The binder covered a patch of strands and loops on the biotin carboxyl carrier protein of acetyl-CoA carboxylase from Lactobacillaceae. This surface combined prolines, aromatic rings and other nonpolar side chains with several acidic residues.

Target sequence: MNLDEIKAVMALMKQNDVTEFEYENDEQRYKLKRGSTQGVPTTQPVAPVEEAVAPVADEPTTINATMVGIFYEAPSPDEKAFVKVGDQVEKGQTIGVIEAMKMMHDVVADHAGKITKVLVANEENVEFDQPLFEIEID

Starting antibody Fv: VH: QVQLVQSGAEVKKPGASVKVSCKASGYTFTSYDMNWVRQAPGQGLEWMGEIRPDNGNTYYDEKFQGRVTMTRDTSISTAYMELSRLRSDDTAVYYCARPDEESPLSLAYWGQGTTVTVSS VL: DIQMTQSPSFLSASVGDRVTITCRASQSKYTTIAWYQQKPEKAPKRLIYKVSNLASGVPSRFSGSGSGTEFTLTISSLQPEDFATYYCQQSGWSFSTFGQGTKLEIK

All structures and outcomes described here were computed from predicted models of the interface, and none was measured. Binder residues carry H: for the heavy chain or L: for the light chain, while target residues have no prefix. Numbering is sequential along each chain. Each mutant was made from, and compared with, the best design so far, called the parent.

In the starting model, L:Y30 and L:W93 lay against the target around P75, while H:P104 and H:L105 met the same loop at P77. H:R52 and H:Y59 made polar contacts with E123, and L:S94 hydrogen-bonded to E99. Salt bridges joined L:K29 to D106, L:K50 to D78 and H:E62 to K102.

## Mutant 1: L:W93V

With L:W93V, the predicted association with the target deteriorated sharply. In CDR-L3, the tryptophan had rested against Y72, the loop from A74 to P77, M104, N122 and E123, and had hydrogen-bonded to the backbone of A74 and P75. The mutant could not be placed reliably, probably because valine has neither the indole's broad face nor its hydrogen-bond donor.

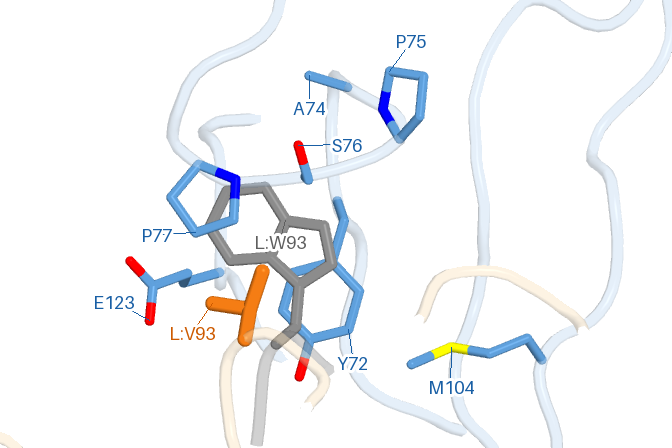
L:W93V laid onto the parent's pose near Y72, P75 and P77, with the old side chain in gray, the new one in orange and target residues in blue. The close-ups each come from a single predicted structure, whose polar contacts are dashed; the text follows the consensus of the predictions, so the two can differ.

## Mutant 2: L:Y30V

L:Y30V showed a large loss in computed affinity. This CDR-L1 tyrosine had covered P75, F82, V97 and M104 while touching and hydrogen-bonding to D106. No dependable pose emerged with valine, which was presumably too short to span that patch and had no polar tip for the aspartate.

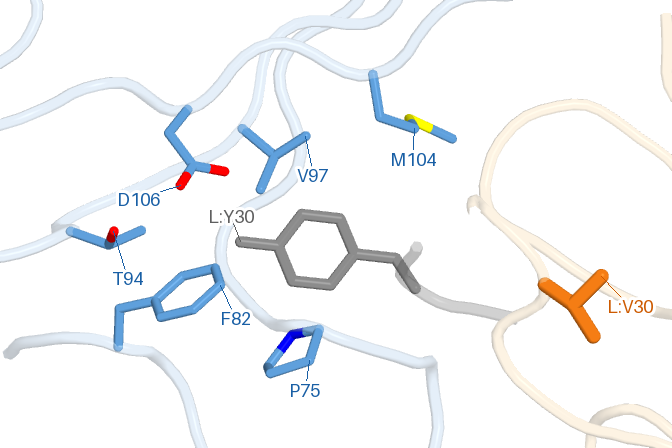
L:Y30V laid onto the parent's pose beside P75, F82, V97, M104 and D106.

## Mutant 3: L:Y30V and L:W93K

Together, L:Y30V and L:W93K greatly reduced modelled engagement. The rings that had flanked P75 were both gone, and the binding geometry became uncertain. Because the valine edit had been so damaging alone, this mutant said little about lysine, except that it provided no rescue.

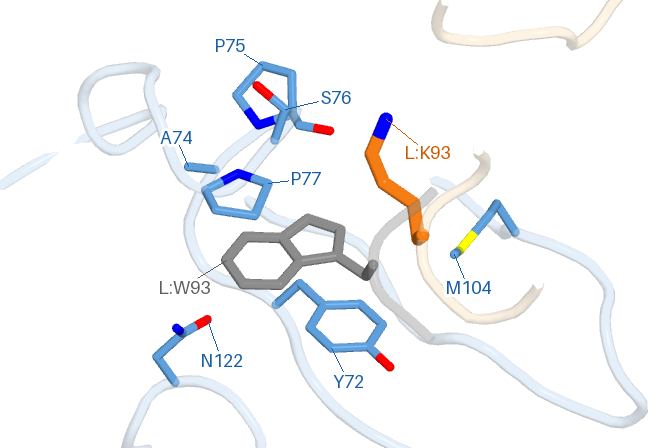
L:W93K superimposed on the parent's pose near Y72, P75, P77 and N122.

## Mutant 4: H:L105Q and L:W93Y

With H:L105Q and L:W93Y present, the binder's hold was predicted to loosen greatly. The CDR-H3 leucine that had leaned on P77 became polar, and the tryptophan touching that same proline became a smaller aromatic. Either could have disturbed the fit against the loop, but there was no trustworthy pose to examine.

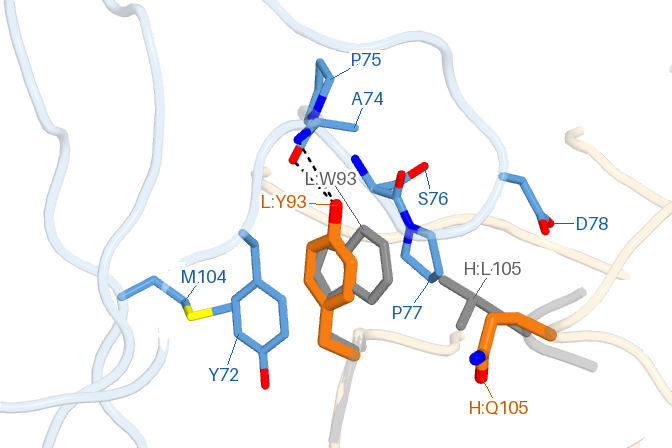
L:W93Y and H:L105Q with Y72, M104 and the loop from A74 to D78.

## Mutant 5: H:P104K

The H:P104K mutant was predicted to bind more tightly than the parent. The CDR-H3 proline had touched P77 and D78. Lysine gave up P77 but stayed against D78 and hydrogen-bonded to it through its own backbone, while the salt bridge from L:K50 to D78 became a simple packing contact.

Proline lacks a backbone amide hydrogen, so the gain may have come from making that donor available, rather than from lysine's charge. This mutant became the parent.

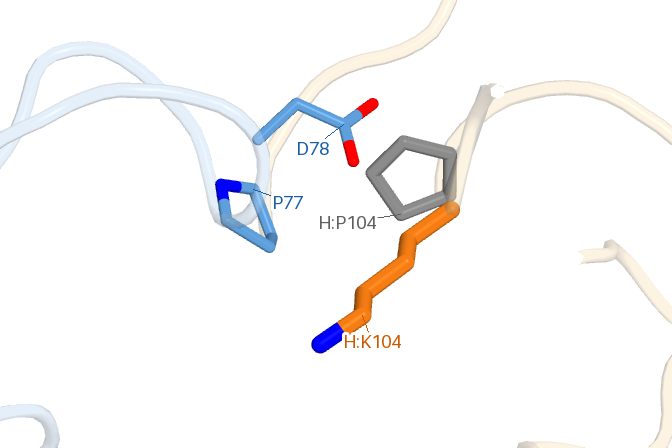
H:P104K beside P77 and D78.

## Mutant 6: H:K104Y and L:W93Y

Modelled association deteriorated severely with H:K104Y and L:W93Y. The edits replaced the lysine at D78 and the tryptophan lying between Y72 and P77, leaving no credible arrangement of the complex. Tyrosine could in principle have kept the backbone bond to D78, which cast suspicion on the light-chain edit, although this pair could not separate the two.

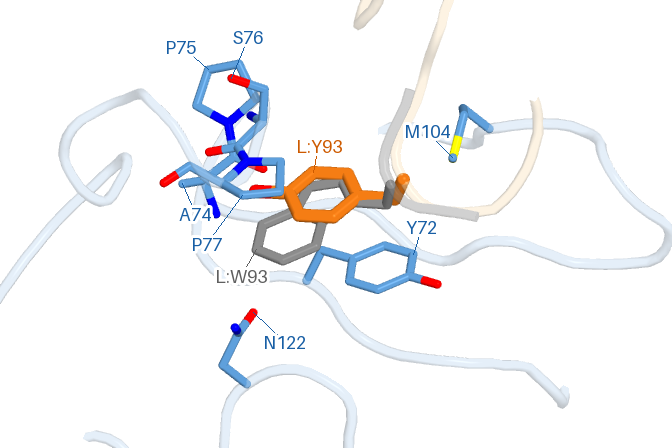
L:W93Y laid onto the parent's pose among Y72, A74, P77 and N122.

## Mutant 7: L:Y30I

Assessed against the target, L:Y30I gave a large loss in predicted affinity, and its position on the surface was unresolved. Isoleucine offered more nonpolar bulk than valine to P75, F82, V97 and M104, but still no flat ring or hydroxyl for D106. Hydrophobicity alone appeared insufficient.

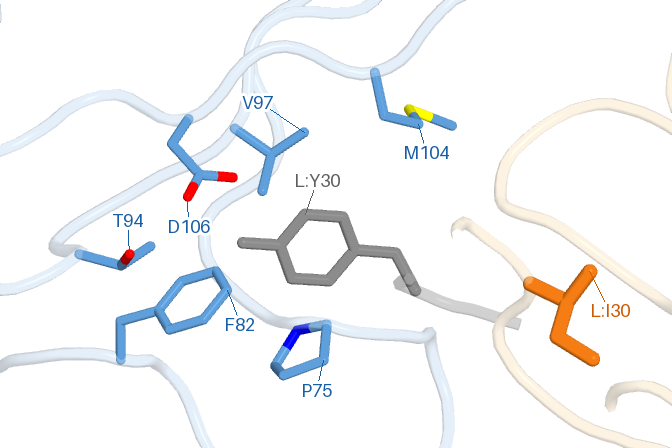
L:Y30I overlaid on the parent's pose near F82, V97, M104 and D106.

## Mutant 8: L:F95D

The computed effect of L:F95D was a steep reduction in engagement. This CDR-L3 phenylalanine had only grazed M104, so its contacts did not explain why the mutant lacked a reliable pose. The ring may have supported the binder's own loop, or a new carboxylate may have been unwelcome near an acidic target.

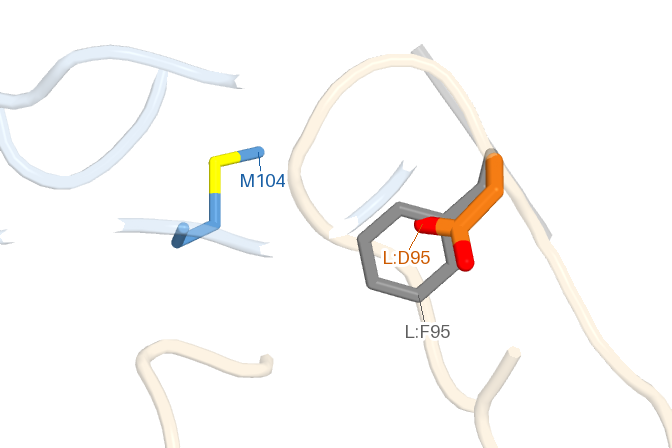
L:F95D laid onto the parent's pose next to M104.

## Mutant 9: L:Y30R and L:F95I

Once L:Y30R and L:F95I were introduced, the predicted hold loosened drastically, with no settled pose. Arginine could in principle have paired with D106, but it also brought a charge to the nonpolar patch that tyrosine had covered. Its effect could not be separated from the loss of the phenylalanine near M104.

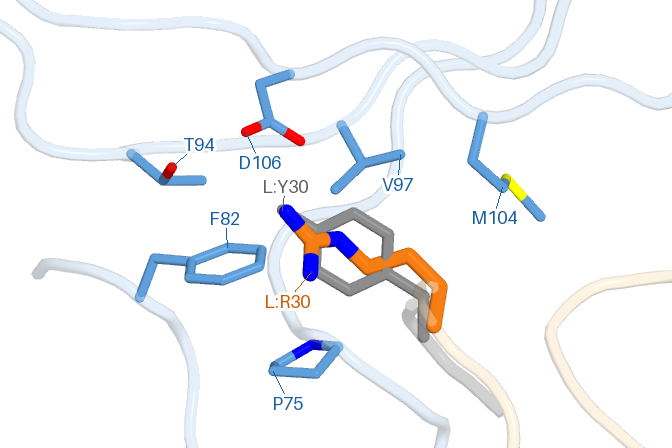
L:Y30R superimposed on the parent's pose beside P75, F82, V97 and D106.

## Mutant 10: L:W93Y

The L:W93Y mutant was expected to bind far less tightly than the parent. In that parent, tryptophan touched Y72, A74, S76, P77, N122 and E123 and hydrogen-bonded to the A74 backbone, whereas tyrosine yielded no convincing complex. The site seemed to require the indole's particular shape and donor position. This edit alone could have accounted for the losses in mutants 4 and 6.

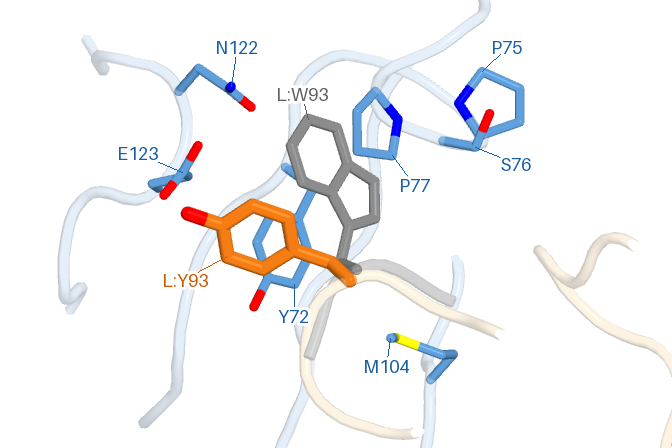
L:W93Y overlaid on the parent's pose near Y72, S76, P77 and E123.

## Mutant 11: L:Y30L and L:S94H

With L:Y30L and L:S94H, predicted association deteriorated. Leucine kept P75, V97 and M104 but lost F82 and D106. In CDR-L3, histidine exchanged serine's hydrogen bond to E99 for one to E123 and settled against Y72.

Elsewhere, H:Y59 lost its bond to E123, L:W93 its packing with A74, and H:K104 its packing with D78. New hydrogen bonds to D78 from H:S103 and the H:L105 backbone apparently did not compensate. Neither edit could be blamed alone.

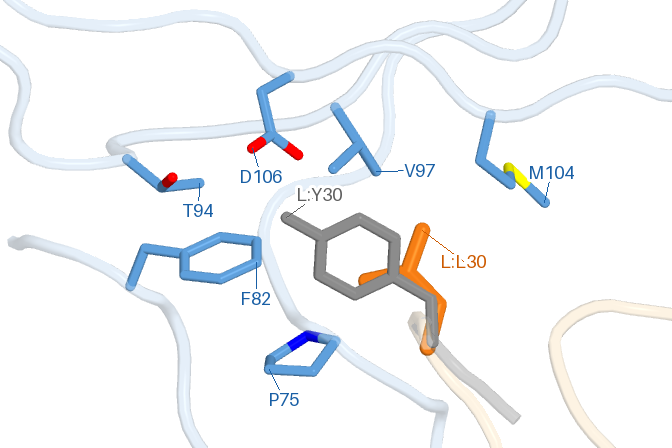
L:Y30L with P75, F82, V97, M104 and D106.

## Mutant 12: H:R52K and L:W93D

Combining H:R52K with L:W93D produced a large loss in computed affinity, and no well-defined complex. The CDR-H2 edit preserved the positive charge that had paired with E123, while aspartate put a small, negative group where the indole had touched that same glutamate. Given the earlier tryptophan replacements, L:W93D was the likelier cause.

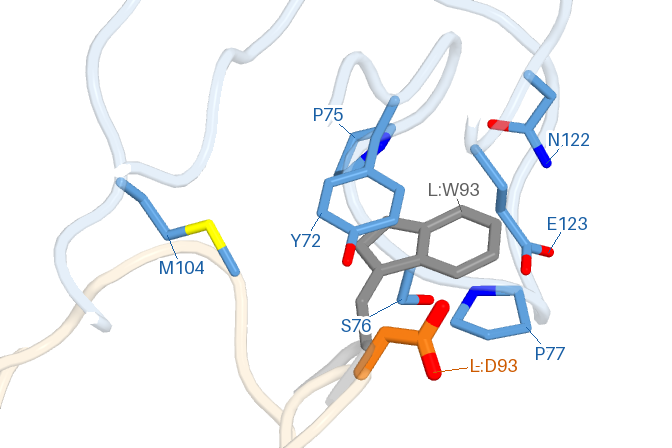
L:W93D laid onto the parent's pose beside Y72, P77, N122 and E123.

## Mutant 13: H:L105I and L:T31Y

H:L105I and L:T31Y together improved modelled engagement. Isoleucine retained leucine's contact with P77 and also reached D78. In CDR-L1, tyrosine brushed P75, where threonine had made no lasting contact. H:S103 gained a hydrogen bond to D78 as H:K104 stopped packing against it.

The differently branched side chain may have seated CDR-H3 better, though the tyrosine could also have contributed. Both edits passed into the new parent.

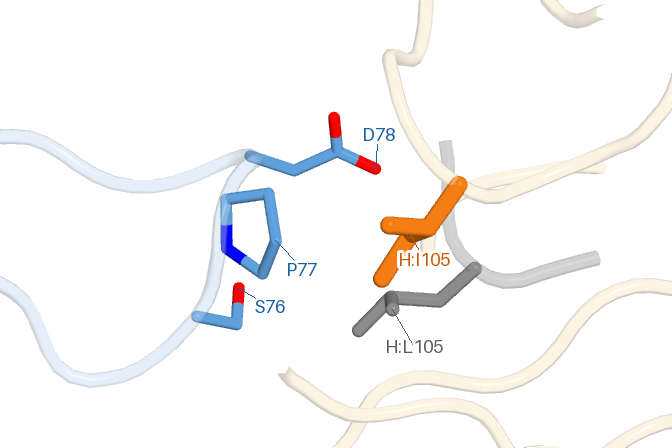
H:L105I beside S76, P77 and D78.

## Mutant 14: L:Y31A and L:S94T

With L:Y31A and L:S94T in place, the hold was predicted to loosen greatly. Alanine, like the tyrosine before it, only skimmed P75. Threonine lost serine's hydrogen bond to E99 and made just glancing contact with E99 and Y72, while the framework residue H:E62 gained packing against K102. The missing bond was a plausible cost, but these modest changes did not fully explain so large a decline.

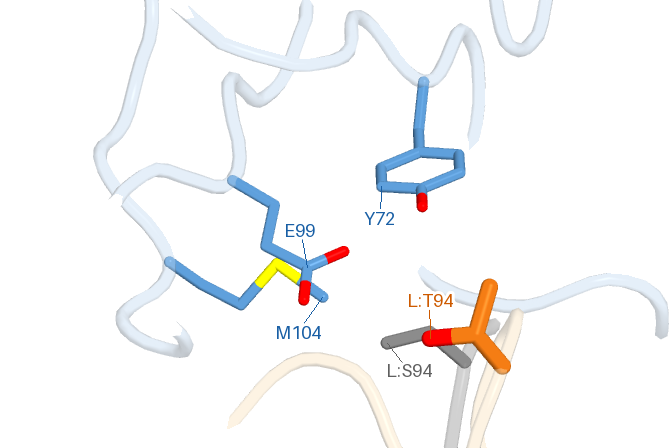
L:S94T with Y72, E99 and M104.

## Mutant 15: H:R52K and L:V51A

The mutant carrying H:R52K and L:V51A was computed to bind more tightly than the parent. Lysine kept arginine's salt bridge to E123, and neither valine nor alanine at the CDR-L2 position steadily touched the target, so the contacts left the gain unexplained. The result did support the reading that L:W93D had driven the loss in mutant 12. Both edits were carried forward.

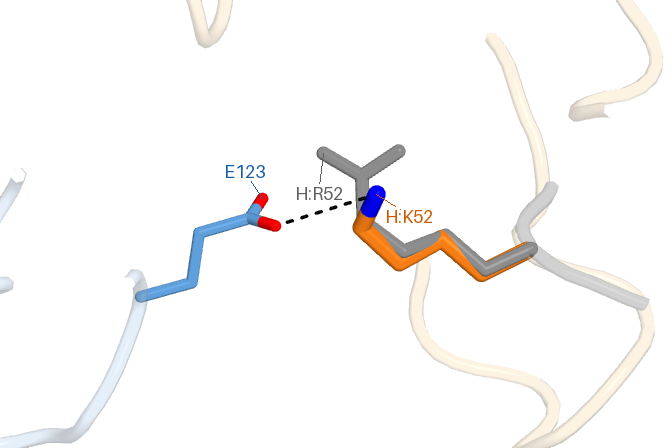
H:R52K next to E123.

## Mutant 16: H:I105Q and L:S94T

With H:I105Q and L:S94T, modelled association deteriorated, and the parent was retained. Glutamine still lay against P77, and this time threonine kept the bond to E99 while also touching and hydrogen-bonding to Y72. H:K52 gained packing with E123 and H:K104 with D78, and L:K50 recovered its salt bridge, but H:S103 lost its bond to D78.

Added contacts therefore did not guarantee a better prediction. A polar amide may have suited P77 less well than isoleucine, although threonine's share remained unknown.

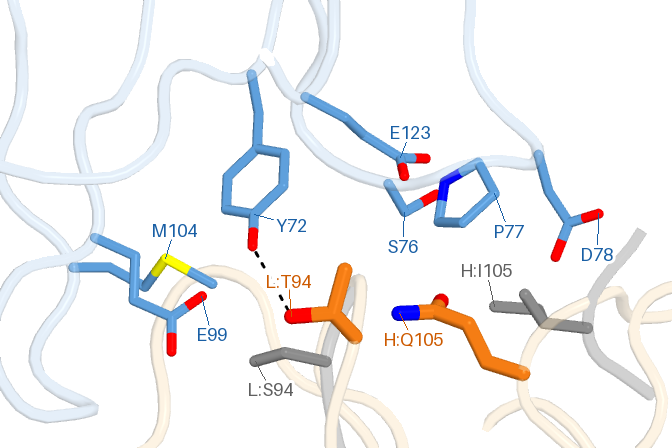
L:S94T and H:I105Q with Y72, P77, D78 and E99.

## The resulting design and its interface

The best design was mutant 15, whose predicted binding was far better than that of the start and whose interface was modelled with confidence. It carried H:R52K, H:P104K, H:L105I, L:T31Y and L:V51A.

Final sequence: VH: QVQLVQSGAEVKKPGASVKVSCKASGYTFTSYDMNWVRQAPGQGLEWMGEIKPDNGNTYYDEKFQGRVTMTRDTSISTAYMELSRLRSDDTAVYYCARPDEESKISLAYWGQGTTVTVSS VL: DIQMTQSPSFLSASVGDRVTITCRASQSKYYTIAWYQQKPEKAPKRLIYKASNLASGVPSRFSGSGSGTEFTLTISSLQPEDFATYYCQQSGWSFSTFGQGTKLEIK

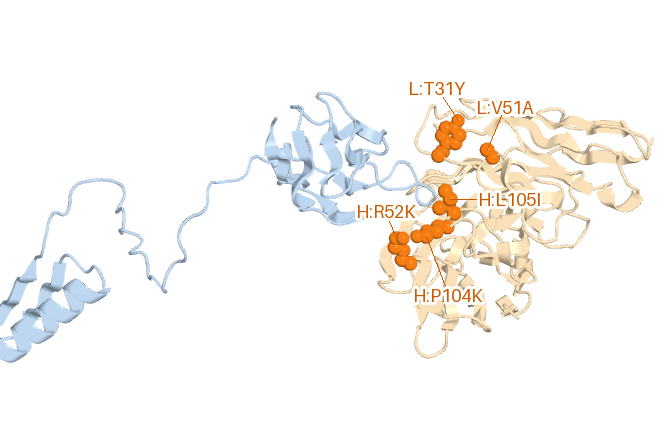
The whole final complex, with the target in pale blue, the binder in pale orange and the side chains that differ from the start as orange spheres.

Above all, the predictions favored keeping the light chain's aromatic anchors. L:W93 supplied a broad ring against Y72 and the loop around P77, with a hydrogen bond to the A74 backbone. L:Y30 covered P75, F82, V97 and M104 while bonding to D106. Every mutant that replaced either fared worse, even with another aromatic at L:93.

Around these anchors, the favored design met the target's acids with complementary groups: H:K52 and H:Y59 at E123, L:K29 at D106, and the small hydroxyl side chain of L:S94 at E99. In CDR-H3, it offered D78 hydrogen bonds from H:S103 and the backbone at H:104, and gave P77 a branched nonpolar side chain at H:105.

The predictions argued against aspartate at L:95 and preferred lysine to proline at H:104. More tentatively, because these edits were only tried in pairs, they also discouraged enlarging L:S94, shrinking L:Y31 to alanine or placing glutamine at H:105.